Client: How does a binder grip a surface where aromatic and aliphatic side chains lie among charged ones? Burying the greasy groups can pay, but burying a charge without a partner is costly. My target is NADH-cytochrome b5 reductase 3, and my binder is a nanobody.

Target sequence: MQRLPAAVLSGLGEFAIRPEKKAEPVTKKVKYVGMIAGGTGITPMLQIIRAIIKDKDDPTICQLLFANQTEKDILLRSELEEIQVQNPSRFKCWYTLDRAPENWDYSEGFVNQEMIRDHLPPPQNDVLILMCGPPPMIQYACIPNLDKLGYTKDMRFSF

Starting nanobody: QVQLQESGGGLVQPGGSLRLSCAASGRTSSGHAMGWFRQAPGKGREFVASINRPLSITDYTDSVKGRFTISRDNAKNTMYLQMNNLKPEDTATYYCARLRRYLAFPSEEYVDHWGQGTQVTVSS

Predicted structure:
């Protein structure tokens, strides 16, 4: 069995990343973590968010763009909102829905260039963008728009 | 197009209070945060406070936490900064701002619209 691609937080903004199957792990130290999650892809993201927030010495800043079909599909929304309220300088969360309700204050539609630009850390050497969700979202929405915005391959990882 | 107009600055003694207002006109977006920056003579503009739109989540620079309160009135399209227990080091020009990027780390480089500024002077 070959080792699969992985991104594991080791603390204080340091990630151990195996970017490709069989690749040697590399360490990346970041100040900012951007996250694009779809549906159940929130689970590894929230694990990382909780670990960062729990560690008072970890200065890492997290920003999440969370895509779902409808408002009722937003998993763990109450916890995400509580974390934002209690840690506004360290965590923010933005939503987009395929089908938004009336008077929706967040975004509607597929992840696009404007959503990434406005709600995730800009491309720079101390940024890591994590992606987890439906393969079509990652392949056709996330990656093309990250490319257009200037995120290089070493700035991003898909679970 | 957004236009921002500050008011409420002035001269106040240490320990005093002021309330700044920022009236916004033109189109606004729920994806943007609004905030206050300040600039003391000879220094760059620094972040003071921000408020987002969907949850009214507030953020403050450490030196003003517990003393300043940001709020908004959506019906009047107006943002406020209540400044209590003012200190001489709070003396600055205060700018209302709209941040193009709704980020957890507000920076003046992400501001896409500035107000004209209002002077706050804290002196005995």
């Amino acid at each position: 069995m070959q080792r699969l691609p992985a991104a594991v937080l080791s603390g204080l903004g340091e990630f151990a990343i195996r970017p490709e199957k069989k690749a040697e792990p590399v360490t990346k130290k970041v100040k900012y973590v951007g996250m694009i999650a779809g549906g159940t892809g929130i689970t590894p993201m929230l694990q990382i968010i909780r670990a960062i927030i729990k560690d008072k010495d970890d200065p890492t800043i997290c920003q999440l763009l969370f895509a779902n079909q409808t408002e009722k599909d937003i998993l763990l929304r109450s916890e995400l909102e509580e974390i934002q309220v209690q840690n506004p300088s360290r965590f923010k969360c933005w939503y987009t829905l395929d089908r938004a309700p009336e008077n929706w204050d967040y975004s509607e539609g597929f992840v696009n260039q404007e959503m990434i630009r406005d709600h995730l850390p800009p491309p720079q050497n101390d940024v890591l963008i994590l992606m987890c969700g439906p393969p079509p979202m990652i392949q056709y929405a996330c990656i093309p728009n990250l490319d257009k915005l200037g995120y290089t391959k070493d700035m991003r990882f898909s679970f | 197009q957004v236009q921002l107009q500050e008011s409420g600055g002035g001269l106040v003694q240490p320990g005093g209070s002021l309330r700044l207002s920022c009236a916004a006109s033109g189109r606004t977006s729920s994806g943007h945060a609004m905030g206050w920056f300040r600039q003391a003579p000879g220094k760059g503009r620094e972040f003071v406070a921000s408020i987002n739109r969907p949850l009214s989540i507030t953020d403050y620079t450490d030196s003003v936490k517990g003393r300043f309160t940001i709020s908004r009135d959506n019906a009047k399209n107006t943002m406020y900064l209540q400044m209590n227990n003012l200190k001489p080091e709070d003396t600055a020009t205060y700018y209302c701002a709209r941040l193009r990027r709704y980020l957890a780390f507000p920076s003046e480089e992400y501001v896409d619209h500035w107000g004209q500024g209002t002077q706050v002077t804290v002196s005995s």

Consultant: All the structures and binding effects we discuss are computed predictions, not measurements. Numbering runs sequentially along each chain, without an antibody scheme. Initially, the binder's CDR2 loop rests against target residues including Val85, Trp94 and Tyr106, while CDR3 reaches target Ile61, Gln63, Lys92 and Arg117.

Client: Characterise the effect of Asp59Glu on binding.

Consultant: Neutral: predicted binding is about the same. This CDR2 aspartate lies against target Pro88 and Ser89, whereas the longer glutamate keeps the charge but only grazes them. Other contacts shift without net benefit, so the starting design remains the current lead.

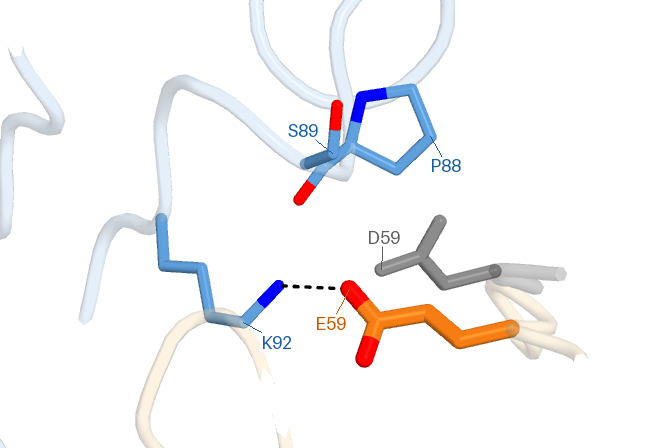
Asp59Glu beside target Pro88, Ser89 and Lys92, with the old side chain gray, the new one orange and target residues blue. These views use one predicted model apiece and draw its polar contacts as dashes; the discussion ignores those that don't recur across predictions.

Client: Does the Ala104Gln variant gain or lose affinity?

Consultant: It loses predicted affinity. In CDR3, the alanine sits against target Ser89 and Lys92. The variant has no reliable bound structure, so I can only infer that a longer, polar side chain fits poorly here.

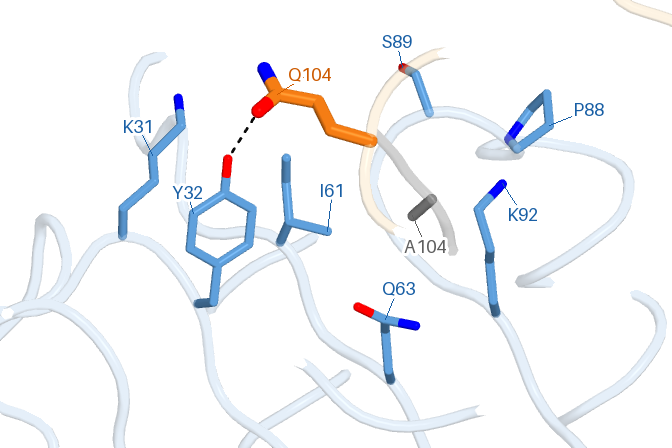
Ala104Gln near target Ile61, Ser89 and Lys92.

Client: Verdict on Pro54Ala/Arg100Tyr?

Consultant: Strongly detrimental, by prediction. The CDR2 proline nestles against target Trp94, Asp105 and Tyr106, while the CDR3 arginine lies near the like charge of target Arg117. Losing proline's packing and rigidity may outweigh any relief from repulsion, but the new pose is uncertain and the two effects cannot be separated.

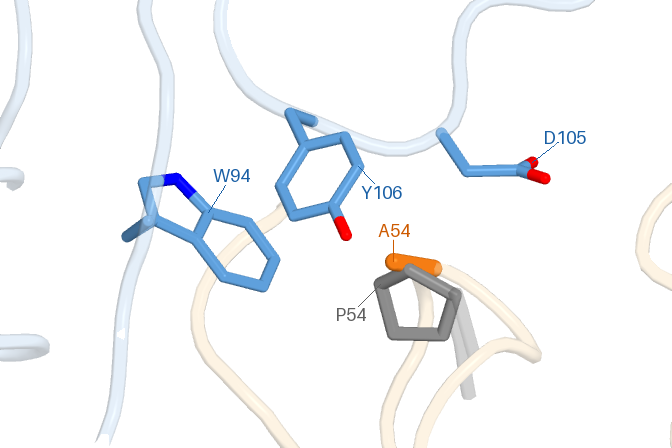
Pro54Ala beside target Trp94, Asp105 and Tyr106.

Client: Does the Ser56Gly/Leu103Phe variant lose affinity?

Consultant: Yes, modelled affinity is lost. The CDR2 serine has no lasting target contact, but the CDR3 leucine touches target Gln63 and hydrogen-bonds through its backbone to target Lys92. No dependable pose emerges to show whether the ring crowds that spot or glycine loosens CDR2.

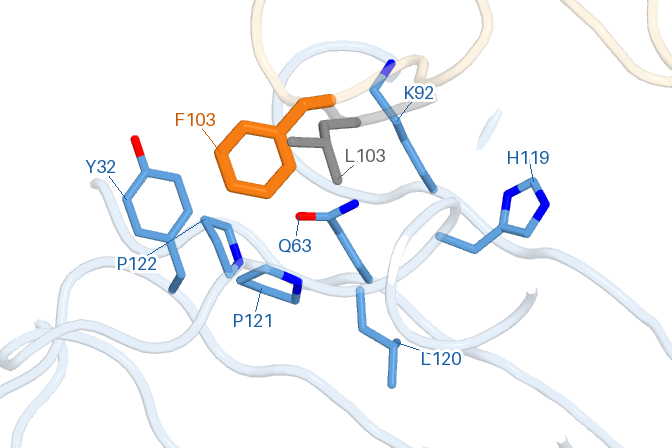
Leu103Phe near target Gln63, Lys92, His119 and Leu120.

Client: How does Pro54Ser/Tyr102Asn/Ala104Asn fare against the current lead?

Consultant: It is predicted to fare far worse. Binder Tyr102, in CDR3, lies against target Lys92 and Trp94, and its backbone hydrogen-bonds to target Gln63 and Asp118. All three replacements exchange packing surfaces for polar groups, a plausible cost, though the resulting contacts are unresolved.

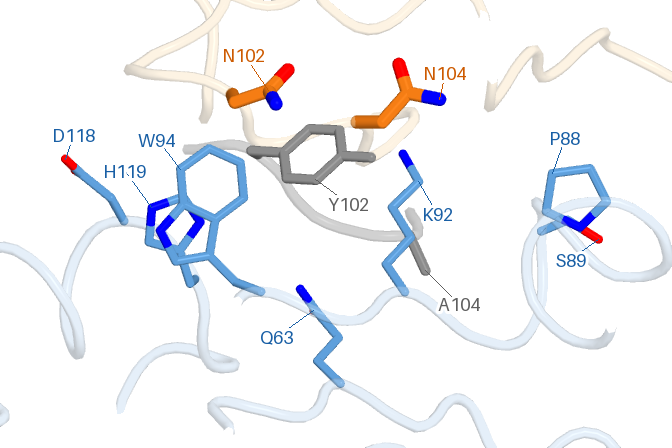
Tyr102Asn/Ala104Asn laid onto the earlier design's pose, near target Gln63, Ser89, Lys92 and Trp94.

Client: Characterise the effect of Tyr102Arg alone.

Consultant: Very unfavourable: computed binding suffers greatly. An aromatic ring beside target Lys92 becomes a flexible, positive side chain. Lost packing and charge repulsion are reasonable suspects, although there is no trustworthy pose to confirm either.

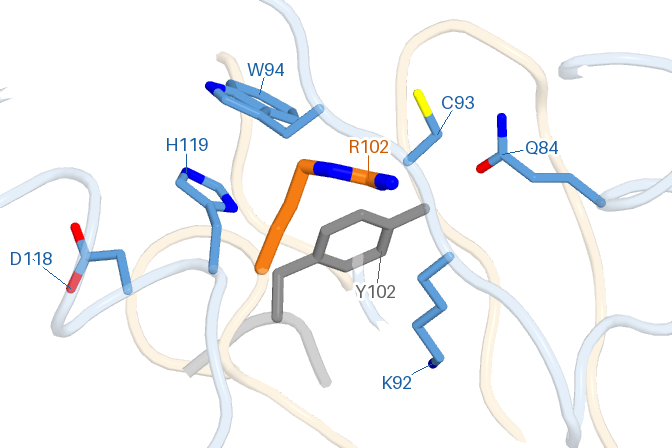
Tyr102Arg near target Lys92, Trp94 and Asp118.

Client: Does Ile57Thr/Tyr102Val gain or lose affinity?

Consultant: It is expected to lose affinity. The CDR2 isoleucine covers Gln84 and Val85 on a target helix. Threonine is smaller and more polar, and valine lacks the reach of the binder's tyrosine. Either could weaken packing, but their placement is uncertain.

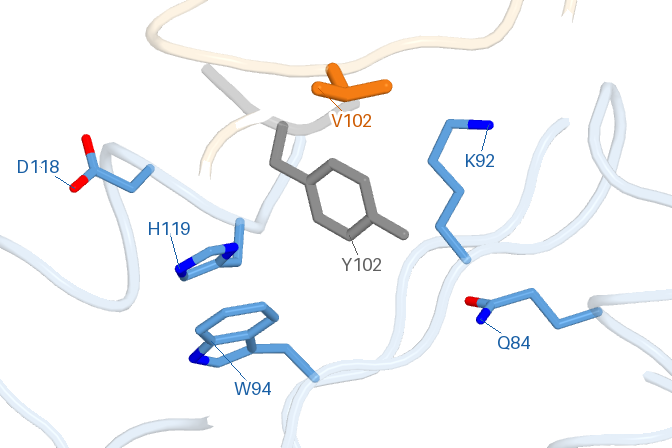
Tyr102Val near target Gln84, Lys92 and Trp94.

Client: Verdict on Pro54Ile/Tyr110Asp?

Consultant: Severely detrimental in the predictions, with no settled pose. Isoleucine is still hydrophobic but lacks the compact ring that meets target Trp94 and Tyr106. The CDR3 tyrosine only brushes target Pro122, though aspartate might disturb its own loop. Neither replacement can be singled out.

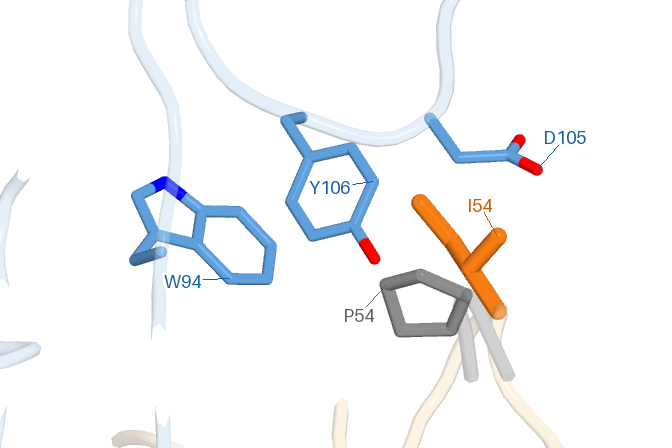
Pro54Ile laid onto the earlier design's pose, beside target Trp94, Asp105 and Tyr106.

Client: Does Tyr102Phe/Ala104Pro/Tyr110Asp lose affinity?

Consultant: Yes, much predicted affinity is lost. CDR3 drops a hydroxyl near target Lys92, takes on a backbone constraint near target Ser89 and gains a charge near target Pro122. The new arrangement is unclear, and this combination cannot tell us whether phenylalanine alone is tolerated.

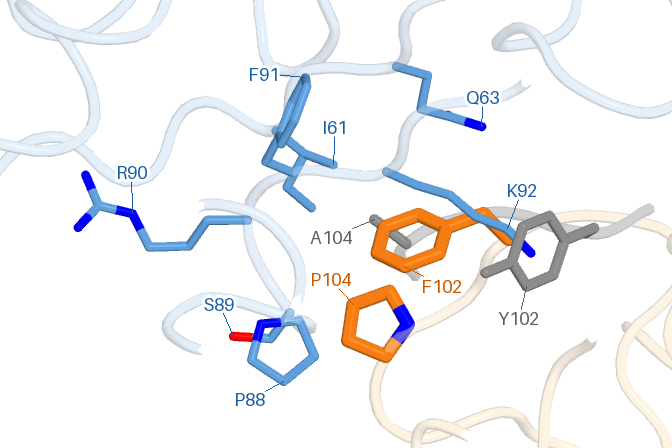
Tyr102Phe/Ala104Pro near target Gln63, Ser89 and Lys92.

Client: Briefly, how does Gly31Pro/Ala104Asp fare?

Consultant: It fares worse in the modelling and finds no convincing pose. The CDR1 glycine only skims target Trp94 and His119, but proline would restrict its backbone. Aspartate may be costly to bury where the binder's alanine sits. The starting design is still the current lead.

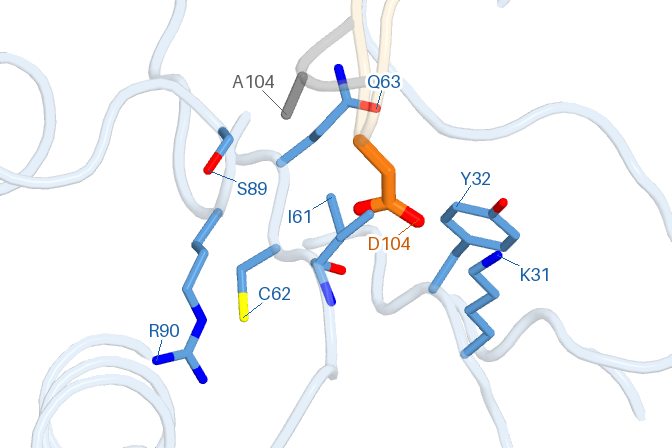
Ala104Asp laid onto the earlier design's pose, near target Tyr32, Ile61 and Ser89.

Client: Characterise the effect of Asn52Phe/Asp59Glu.

Consultant: Favourable: predicted binding improves, and this becomes the current lead. The CDR2 asparagine has no stable target contact, whereas phenylalanine meets the rings of target Trp94 and Tyr106. Binder Glu59 now forms a salt bridge with target Lys92, and binder Gly31 gains a backbone-to-backbone hydrogen bond with target Asp105. Since Asp59Glu alone is neutral, I infer that the phenylalanine matters, either by itself or by helping the glutamate engage.

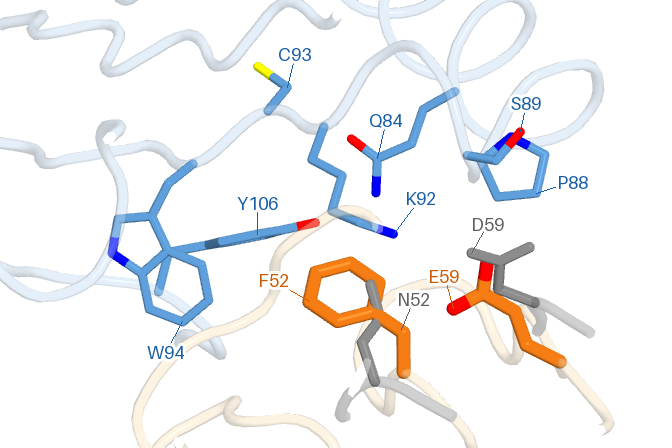
Asn52Phe/Asp59Glu near target Lys92, Trp94 and Tyr106.

Client: Does Gly31Ala gain or lose affinity compared with that lead?

Consultant: It loses computed affinity. Alanine touches target Trp94, but the backbone bond to target Asp105 disappears, as does the packing of binder Arg101 against target Asp118. Even a methyl group may disturb a loop shape that glycine allows.

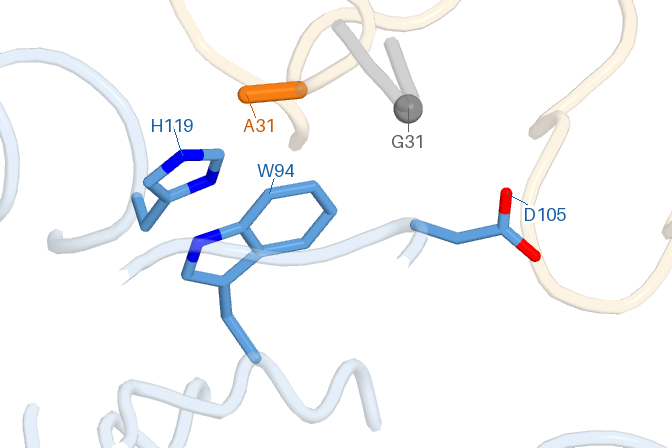
Gly31Ala near target Trp94, Asp105 and His119.

Client: Verdict on Gly31Ile/Arg101Ser/Tyr102Arg?

Consultant: Highly detrimental to predicted binding. Binder Arg101, in CDR3, hydrogen-bonds to the backbone of target Arg117, which serine may be too short to reach. The other replacements put the contacts with target Asp105 and Lys92 at risk. With three changes and no credible pose, I cannot apportion the loss.

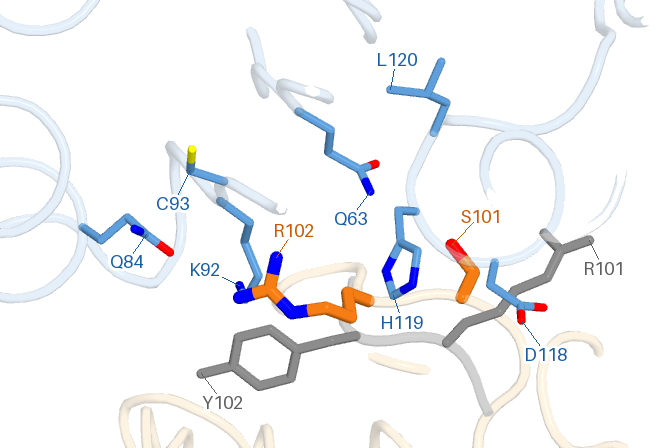
Arg101Ser/Tyr102Arg near target Lys92, Asp118 and His119.

Client: Does Ile57Leu/Tyr102Arg/Leu103Val lose affinity?

Consultant: Yes, modelled affinity falls. Binder Leu57 keeps target Val85 but gives up Gln84 and Pro88, while binder Val103 leaves target Gln63 and scarcely reaches Lys92. The new arginine hydrogen-bonds to target Gln84, yet lies against the positive target Lys92. Thinner packing and repulsion probably outweigh that bond.

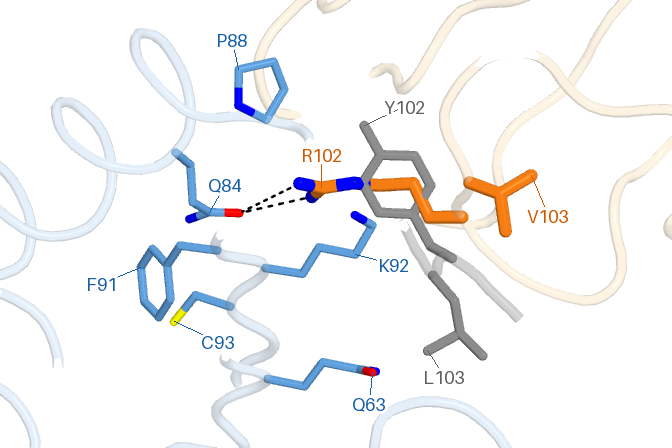
Tyr102Arg/Leu103Val near target Gln63, Gln84 and Lys92.

Client: How does Gly31Ile alone fare against the current lead?

Consultant: It is predicted to fare worse. The backbone bond to target Asp105 goes, and isoleucine finds no lasting partner. Binder His32 settles against target Trp94 and His119, but binder Phe52 loses target Tyr106, suggesting that added bulk shifts the wider interface.

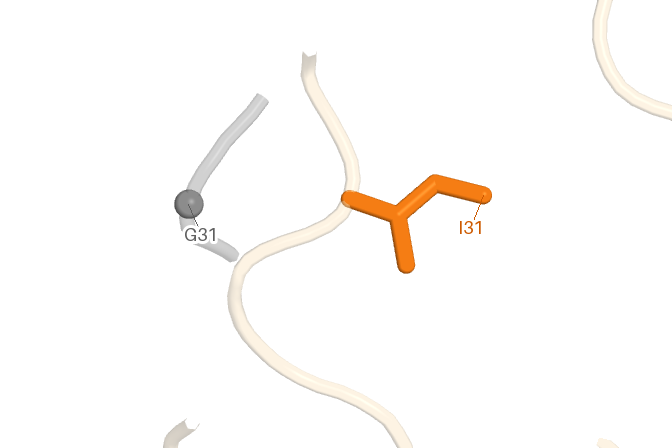
Gly31Ile with the old binder laid onto the new pose and no target residue close enough to draw.

Client: Characterise the effect of Gly31Asp/Leu55Ile/Arg101Gln.

Consultant: Very unfavourable: expected binding suffers badly. Aspartate loses the bond to target Asp105. In CDR2, the new isoleucine keeps target Glu81 but not Gln84 or Val85. Glutamine hydrogen-bonds to the backbone of target Leu120 instead of Arg117. All three loops lose existing contacts, so the cost may be shared.

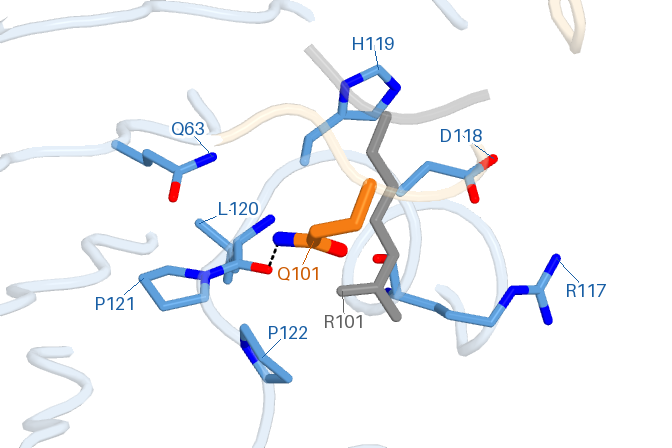
Arg101Gln near target Arg117, Asp118, Leu120 and Pro122.

Client: Does His32Pro/Ile57Thr/Pro106Ile gain or lose affinity?

Consultant: It gains predicted affinity, and all three replacements enter the current lead. In CDR1, proline rests against target Trp94 and His119, which histidine only grazes. Threonine keeps target Val85 but loses Gln84 and Pro88, and binder position 106, in CDR3, has no steady contact before or after. Target Asp105 now takes its backbone hydrogen bond from binder Arg53 instead of Gly31. The new proline is a plausible contributor, but no variant isolates it.

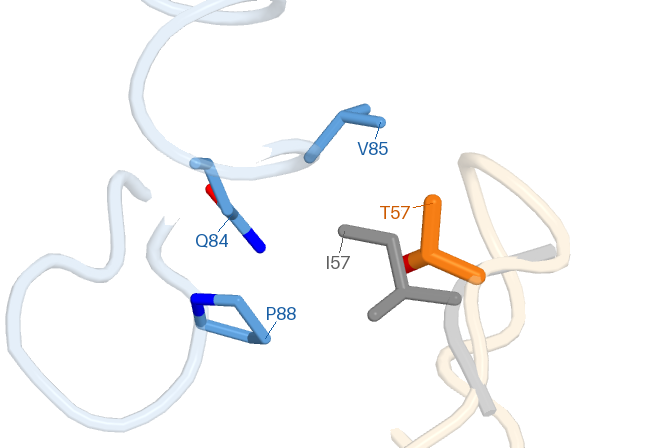
Ile57Thr beside target Gln84, Val85 and Pro88.

Client: Verdict on Thr57Val?

Consultant: Beneficial, by prediction, so it is carried forward. Exchanging a hydroxyl for a methyl keeps the contact with target Val85 and restores the one with Pro88. The side chains are similar in size, so this patch probably prefers a nonpolar partner. Binder Phe52 also reaches target Gln84, although binder Leu103 loses a backbone bond to target Lys92.

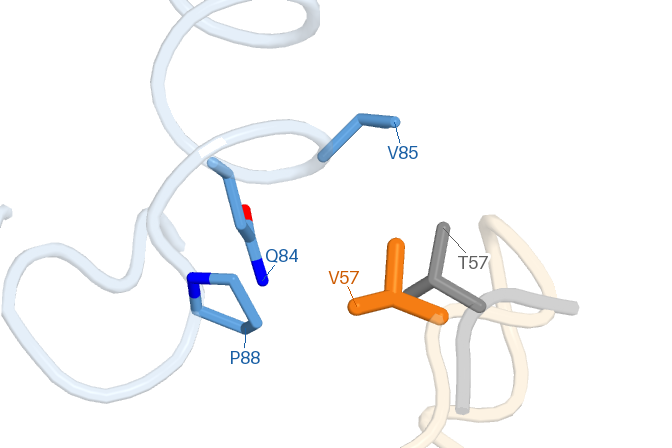
Thr57Val beside target Gln84, Val85 and Pro88.

Client: Which design is best overall?

Consultant: The one carrying His32Pro/Asn52Phe/Ile57Val/Asp59Glu/Pro106Ile. It is predicted to bind far better than the starting design, and its interface is modelled with confidence.

Final sequence: QVQLQESGGGLVQPGGSLRLSCAASGRTSSGPAMGWFRQAPGKGREFVASIFRPLSVTEYTDSVKGRFTISRDNAKNTMYLQMNNLKPEDTATYYCARLRRYLAFISEEYVDHWGQGTQVTVSS

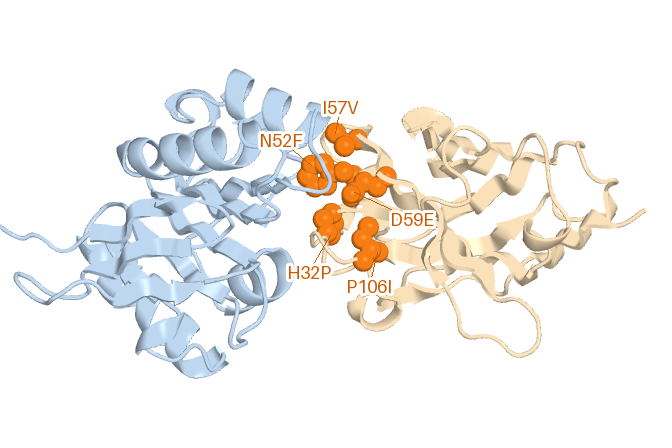
The whole final complex, with the target pale blue, the binder pale orange and side chains that differ from the start as orange spheres.

Client: What does this target want from a binder?

Consultant: The predictions favour close nonpolar packing with paired charges around it. Binder Pro32, Phe52 and Pro54 together cover the target's aromatic patch of Trp94, Tyr106 and His119. Binder Val57 suits target Val85 and Pro88 better than threonine does. For salt bridges, binder Glu59 pairs with target Lys92, binder Arg53 with target Asp105, and binder Arg100 with target Asp118.

In the binder's CDR3, they favour an aromatic Tyr102 against target Lys92 and a small Ala104 against target Ile61. The binder's long Arg101, reaching the backbone of target Arg117, and its aliphatic Leu103 also look worth keeping, though they are only ever replaced in combinations.

They argue against arginine at binder position 102, larger polar groups at 104, and giving up Gly31 or, less certainly, Pro54. Above all, they disfavour gaining a contact at the expense of the packing and backbone bonds around it, unless the rest of the interface makes up the loss.